# Designing a minibinder for a Caudoviricetes helix-turn-helix protein

The target is a helix-turn-helix DNA binding domain protein from an unclassified member of the Caudoviricetes.

Target sequence: MGTENDRIWPVITQNIEQALKNQGLNRNALADKSRIPKSTLYRNIEQPEKFTGRELGQIAEALGLPLEALITAAA

Starting binder: MTPAEVIASARAGARYLISLIRDNIRRLRNEDDPDGRRDRIRKIENLLDILAPMRRDGRRRLRRAIAAEAAQ

This is the structural model for those sequences.
């Protein structure tokens, strides 16, 4: 039960994907809105632990979400 | 969101992140394998890297909430 930090990274990817679906955006559109290079965004969605804090902040802003909503599981 | 709700939300997010960092530090103390220690340190550094952006995001959202309330 002490692996909560290991779950933060899959949760980040899940939250990004859900927000893209909810907003009708694709990964290219997110890269443009967040000003993250497309290749970096595609890689880091698959390996979310590689996101920098700066990139996560940019993604949250682009999606109109609080940053804490990106890193926490729904409910 | 009201300014009070923004503050509460930002505090909750920060507390969660800090709890993860504290848990990883506790686990590092008990990790004897050099590769495992290196991996744990990297995880701590990645989590620490989120703190400043989270604080900046909270401040931005708070300023917006205050401005929105003042415009009413």

Every structure and every effect on binding described here is computed, not measured.

## Mutant 1

Do Y16->P and R64->D make the binder less effective than the reference, our best design so far?

Result: Yes, far less effective by prediction, with no reliable bound structure. In the starting design, binder Y16 rests against target I71 and T72, while R64 grazes target E61. Proline may disrupt the first helix and aspartate may repel E61, but we cannot separate the effects.

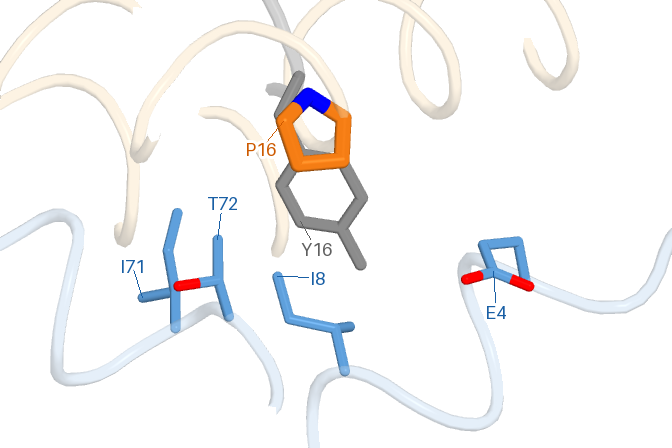
Y16->P overlaid on the reference near target I8, I71 and T72, with the old side chain gray, the new orange and target residues blue. Here and below, any dashes link polar atoms that lie close in one sampled model; the discussion ignores those that don't recur across predictions.

## Mutant 2

Can you tell me whether E31->Q tends to improve or spoil binding?

Result: It is predicted to improve it, and becomes the reference. Neither side chain at this loop position keeps contact with the target. Elsewhere, the backbone of binder A10 gains a hydrogen bond to target E68, but the contacts do not explain how removing the charge helps.

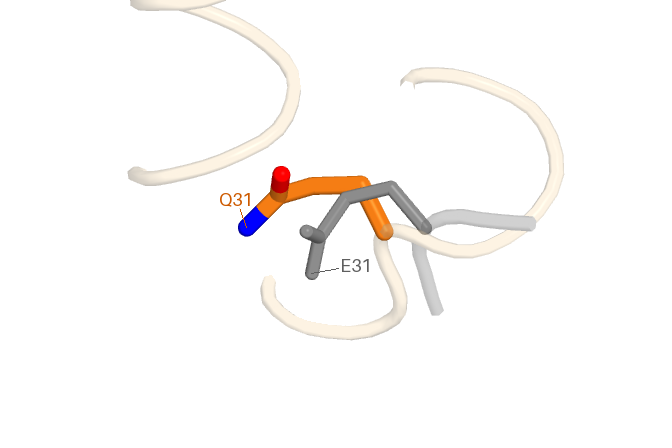
E31->Q, with no target residue near enough to draw.

## Mutant 3

Before we order N24->E, N46->D and I50->L, do they hurt binding?

Result: Yes, predicted binding suffers badly, and no dependable complex emerges. In the reference, binder N24 hydrogen-bonds to target N5, N46 touches target W9 and bonds to the E49 backbone, and I50 lies against target W9 and L56. The new acids may suit this acidic neighborhood poorly, or leucine may fit less well.

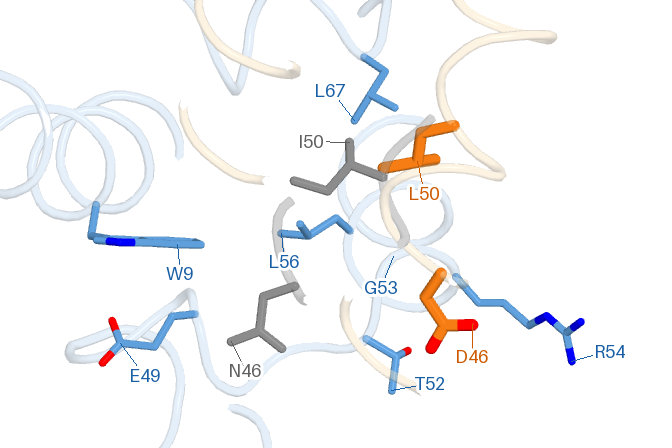
I50->L and N46->D near target W9, E49 and L56.

## Mutant 4

Suppose someone swaps in R61->N. Is that an upgrade?

Result: No, the prediction is more of a wash, so the reference stays. Binder R61, on the second helix, leans on target P66 and forms a salt bridge with E68. Asparagine only brushes P66, suggesting that this bridge is dispensable.

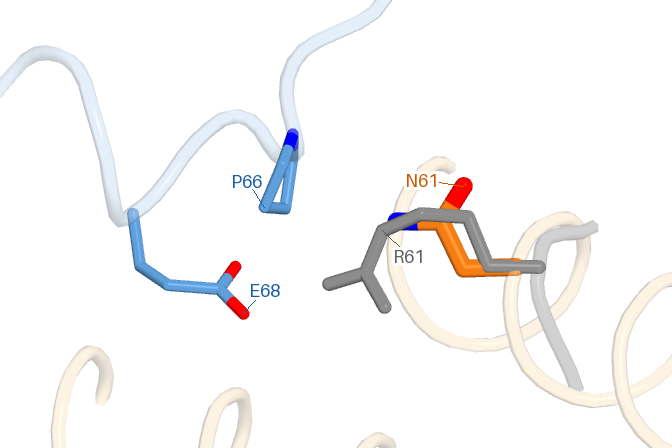
R61->N beside target P66 and E68.

## Mutant 5

Would a mutant with R27->E, N46->S and D57->F bind better or worse than the reference?

Result: Better, as modelled, and all three substitutions carry forward. Binder R27 scarcely reaches target T3 and N5, whereas glutamate hydrogen-bonds to both. Binder S46 keeps the contacts of N46. Binder D57 bonds to the target L67 backbone but sits near the like-charged E68. Phenylalanine gives up that bond, removes the likely repulsion and covers target G57, Q58 and E61.

Elsewhere, binder L17 meets target I71 and binder R40 pairs with target D6, while binder N24 loses its hydrogen bond and I50 and M54 lose some packing. No single substitution can claim the gain.

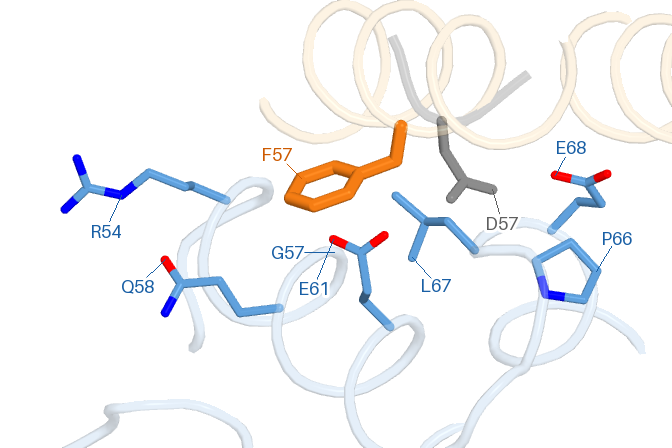
D57->F among target G57, Q58, E61, L67 and E68.

## Mutant 6

Do Y16->N and M54->R render the binder less effective?

Result: Yes, the computed loss is large, and the binding mode becomes uncertain. Binder Y16 covers target I71 and T72, and M54 lies against target E68. Shrinking the tyrosine and placing a charge near target L67 and I71 could each spoil nonpolar packing.

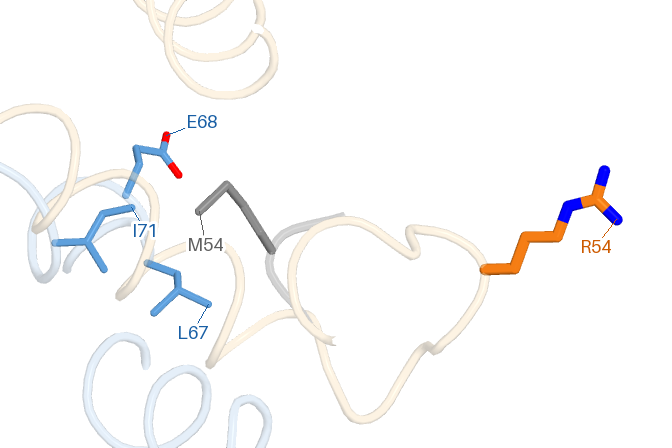
M54->R overlaid on the reference near target L67, E68 and I71.

## Mutant 7

What about G13->K, K43->N and F57->H: do they improve binding or spoil it?

Result: They are expected to spoil it severely, leaving no credible placement. Binder G13 just reaches target E68 and I71, where lysine may lack room. Asparagine cannot keep the salt bridge from binder K43 to target D6, and histidine offers target G57 and Q58 a more polar ring. Any of these could matter.

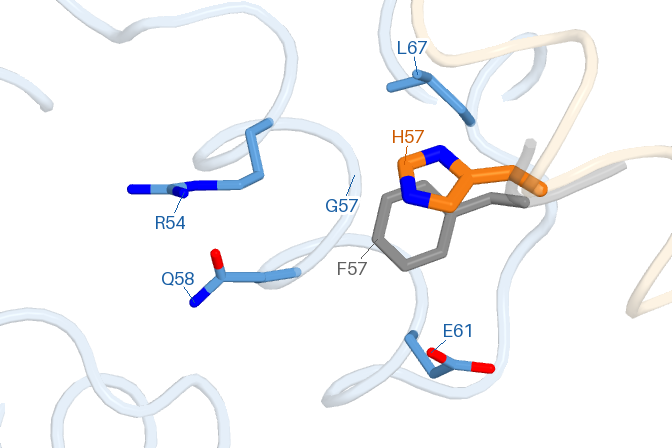
F57->H overlaid on the reference near target G57, Q58 and E61.

## Mutant 8

Before N24->F, N30->R and R61->N go on the order sheet, do they hurt?

Result: Yes, heavily in the prediction, which finds no trustworthy complex. Binder N24 now only skims target N5, N30 has no lasting target contact, and R61 rests on target P66. R61->N is neutral in an earlier background, so suspicion leans toward the other substitutions.

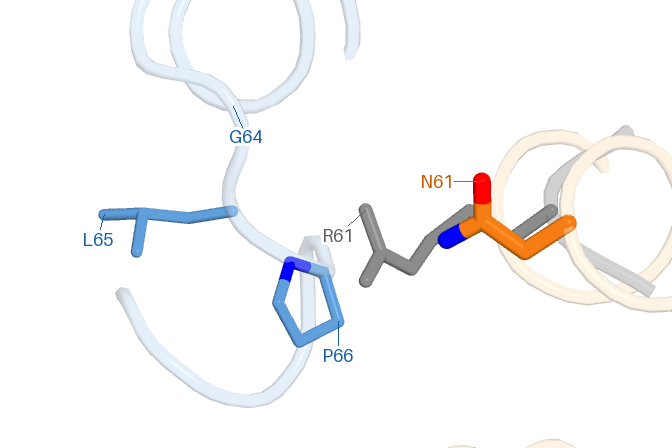
R61->N overlaid on the reference near target G64, L65 and P66.

## Mutant 9

Suppose we swap in only N24->F. Is that an upgrade?

Result: No, a steep predicted downgrade, with no well-defined bound position. Binder N24 hardly touches target N5, so lost contacts explain little. Perhaps this version of the binder cannot easily seat a bulky ring there.

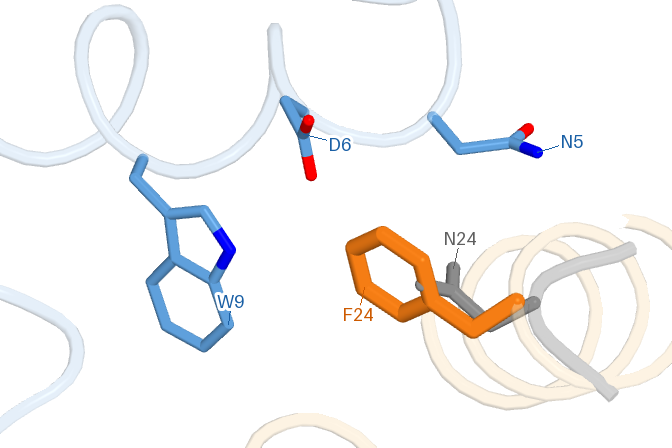
N24->F overlaid on the reference near target N5, D6 and W9.

## Mutant 10

Would L20->W, D23->S and R40->Y bind better or worse than the reference?

Result: Far worse by computation, and the docking is unreliable. Binder L20 sits against target I8, where tryptophan may be too large. Binder D23 only grazes target N5, but replacing R40 removes a salt bridge to target D6. The cause remains unresolved.

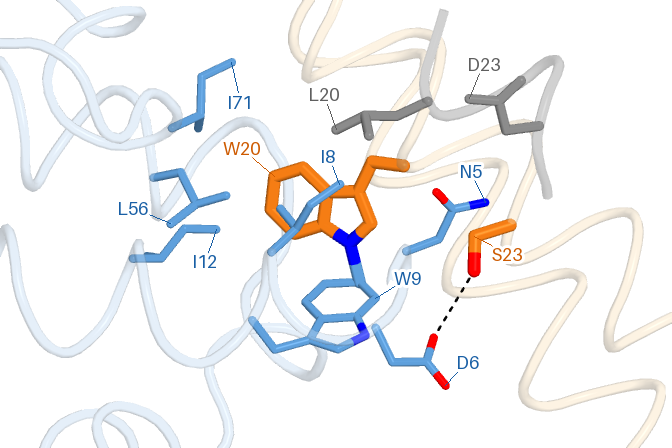
L20->W and D23->S near target N5, I8 and W9.

## Mutant 11

Do A10->E, D23->K and F57->Y make the binder less effective?

Result: Yes, much less in the model, which cannot place it with confidence. The binder A10 backbone bonds to target E68, so glutamate could bring like charges together. Lysine reverses the charge of binder D23 near target N5, and tyrosine adds a hydroxyl to the ring lying on target G57. None is tested alone.

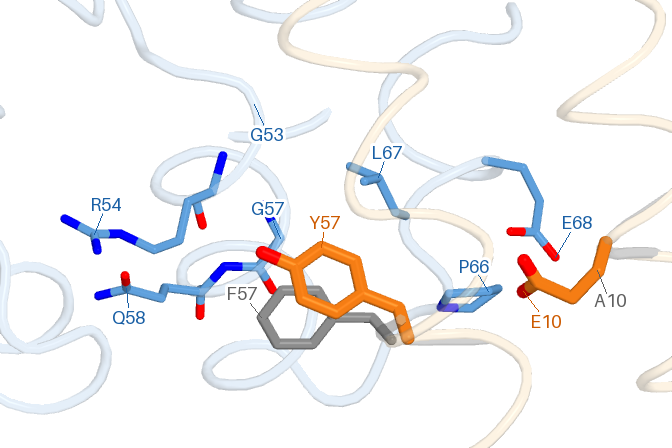
F57->Y and A10->E overlaid on the reference near target G57, Q58 and E68.

## Mutant 12

Do S9->L, L20->I and L47->T tend to improve or spoil binding?

Result: They spoil predicted binding badly, and no convincing complex forms. Leucine cannot make the hydrogen bond from binder S9 to target E68. Binder L20 and L47 both meet target I8, and L47 also meets W9. Their beta-branched replacements may fit this patch, and a helix, less comfortably.

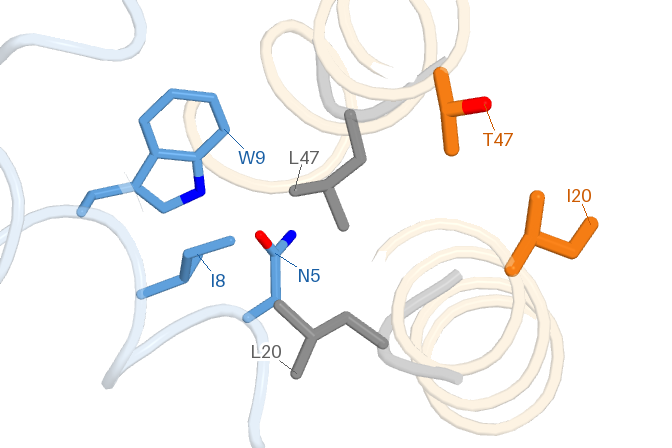
L47->T and L20->I near target N5, I8 and W9.

## Mutant 13

Before we order N24->Q, L47->E and R64->K, should we expect harm?

Result: Yes, a large predicted loss, with the bound arrangement left unclear. Binder N24 has little contact to lose, and lysine keeps the charge with which binder R64 pairs with target E61, though with less reach. Putting an acid against target I8 and W9 makes L47->E a plausible but unproven culprit.

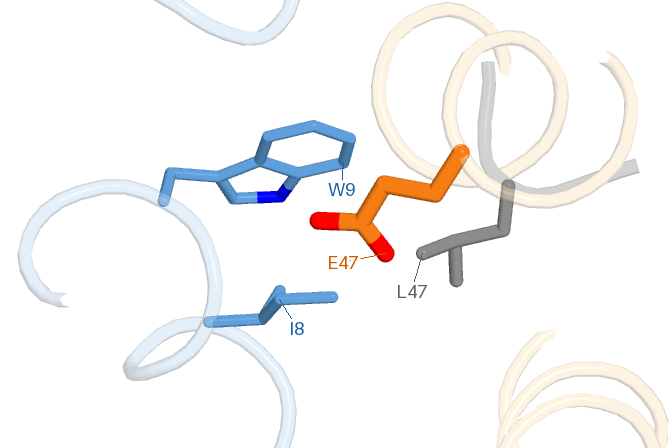
L47->E overlaid on the reference beside target I8 and W9.

## Mutant 14

Suppose someone introduces R64->E. Is that an upgrade?

Result: No, a major computed downgrade, without a dependable docking. Binder R64 forms a salt bridge with target E61, and reversing the charge probably turns attraction into repulsion.

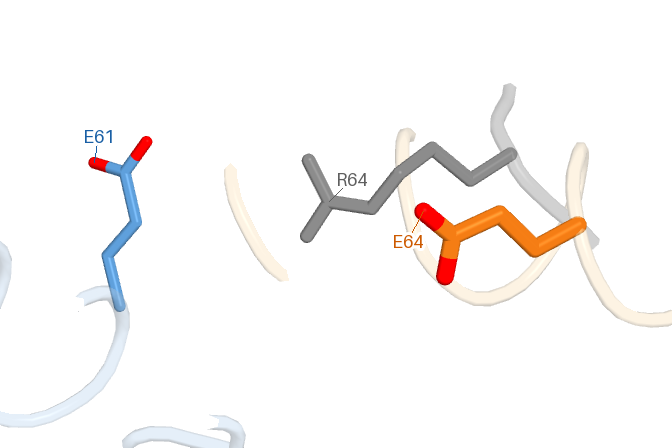
R64->E beside target E61.

## Mutant 15

Would the R61->P mutant bind better or worse than the reference?

Result: Far worse, according to a prediction that settles on no reliable complex. Binder R61 rests on target P66. Since asparagine is tolerated here in mutant 4, the likelier problem is proline itself, which lacks the backbone hydrogen a helix needs.

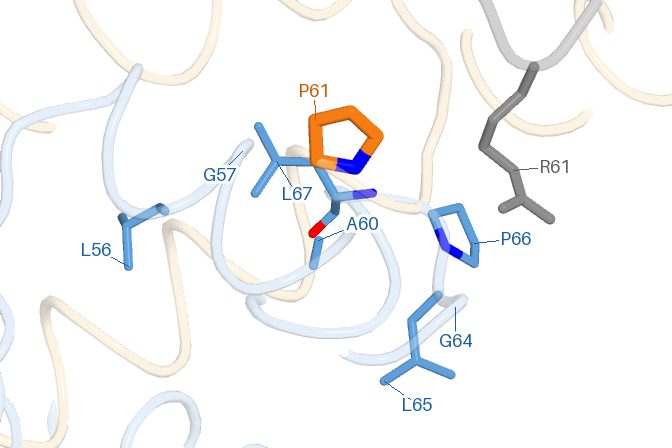
R61->P overlaid on the reference near target L65, P66 and L67.

## Mutant 16

Do K43->R, F57->N and R60->K render the binder less effective?

Result: No, it is predicted to be about equally effective, and the reference stands. Binder R43 keeps the salt bridge to target D6. Binder N57 leaves the ring's site to touch target P66 and bond to the L67 backbone, while K60 loses the bridge to target E61. Elsewhere, binder R61 regains its bridge to target E68 and S46 loses its hydrogen bond. Gains and losses may simply cancel.

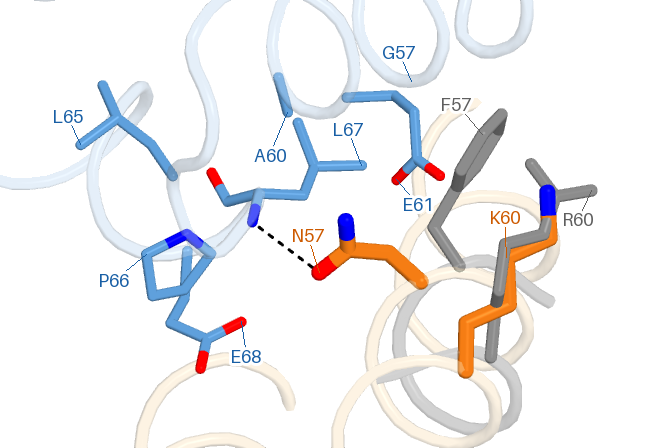
F57->N and R60->K near target E61, P66 and L67.

## Mutant 17

Can you say whether L20->P, E27->R and R40->K improve or spoil binding?

Result: They are predicted to spoil it greatly, and the binder finds no assured position. Binder L20 contacts target I8, E27 bonds to target T3 and N5, and R40 pairs with target D6. Earlier references tolerate R27, and lysine preserves the charge of R40, so a proline within the first helix is the leading suspect.

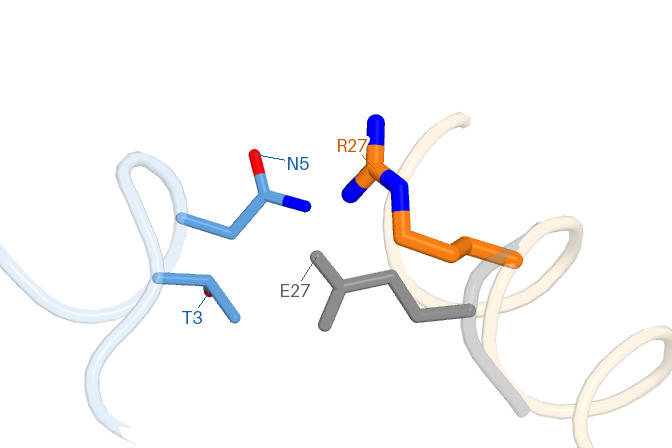
E27->R overlaid on the reference near target T3 and N5.

## Mutant 18

Before we put N24->F and P53->A on the order sheet, do they hurt binding?

Result: No, they are predicted to help, and both are kept. Binder F24 lies against target N5 and D6, where asparagine only skims N5. Binder A53 retains proline's contact with target G53 but not R54. Binder R42 gains a salt bridge to target E49, while S46 loses its hydrogen bond and L47 leaves target I8.

N24->F alone fares far worse in this same background, so P53->A makes the difference. Removing proline may relax the second helix and let the ring settle, although the contacts do not establish this and P53->A is never tested by itself.

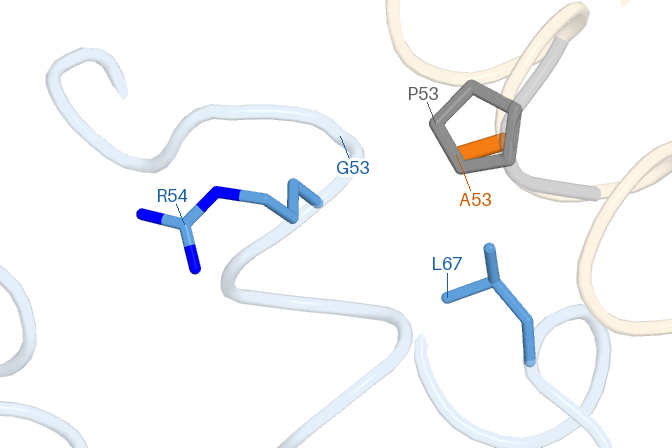
P53->A near target G53, R54 and L67.

## What this target wants from a binder

The best design carries N24->F, R27->E, E31->Q, N46->S, P53->A and D57->F. It is predicted to bind far better than the starting binder, with a confidently modelled interface.

Final binder: MTPAEVIASARAGARYLISLIRDFIRELRNQDDPDGRRDRIRKIESLLDILAAMRRFGRRRLRRAIAAEAAQ

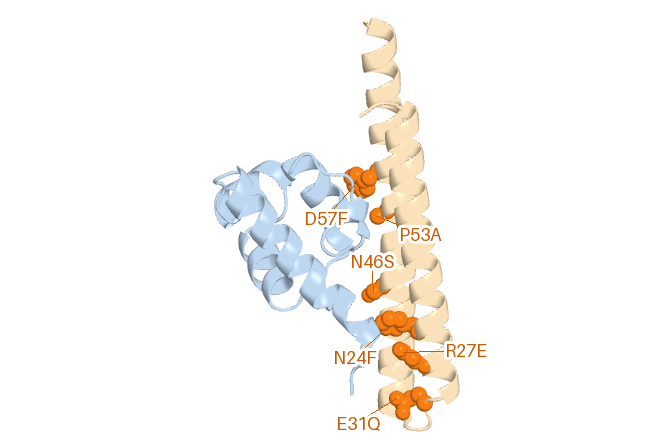
The final complex, with the target pale blue, the binder pale orange and side chains that differ from the start as orange spheres.

The predictions favor nonpolar side chains over the target's hydrophobic surface: binder Y16, L17 and M54 on target I71, binder L20 on target I8, and binder L47 and I50 on target W9. Binder F57 covers target G57 and Q58, though a mutant with asparagine there fares similarly. F24 is favored only alongside A53.

Around this core, they favor positive charges facing the target's acids: binder R40 and K43 at target D6, binder R42 and K43 at target E49, and binder R60 and R64 at target E61. Polar side chains supply hydrogen bonds from binder S9 to target E68, binder E27 to target T3 and N5, and binder D49 to the target G53 backbone.

The clearest things to avoid are an acid at binder position 64, proline at 61, and F24 with P53 still in place. Less certainly, since those substitutions come in groups, the predictions discourage proline in the first helix and polar or oversized replacements in the nonpolar core.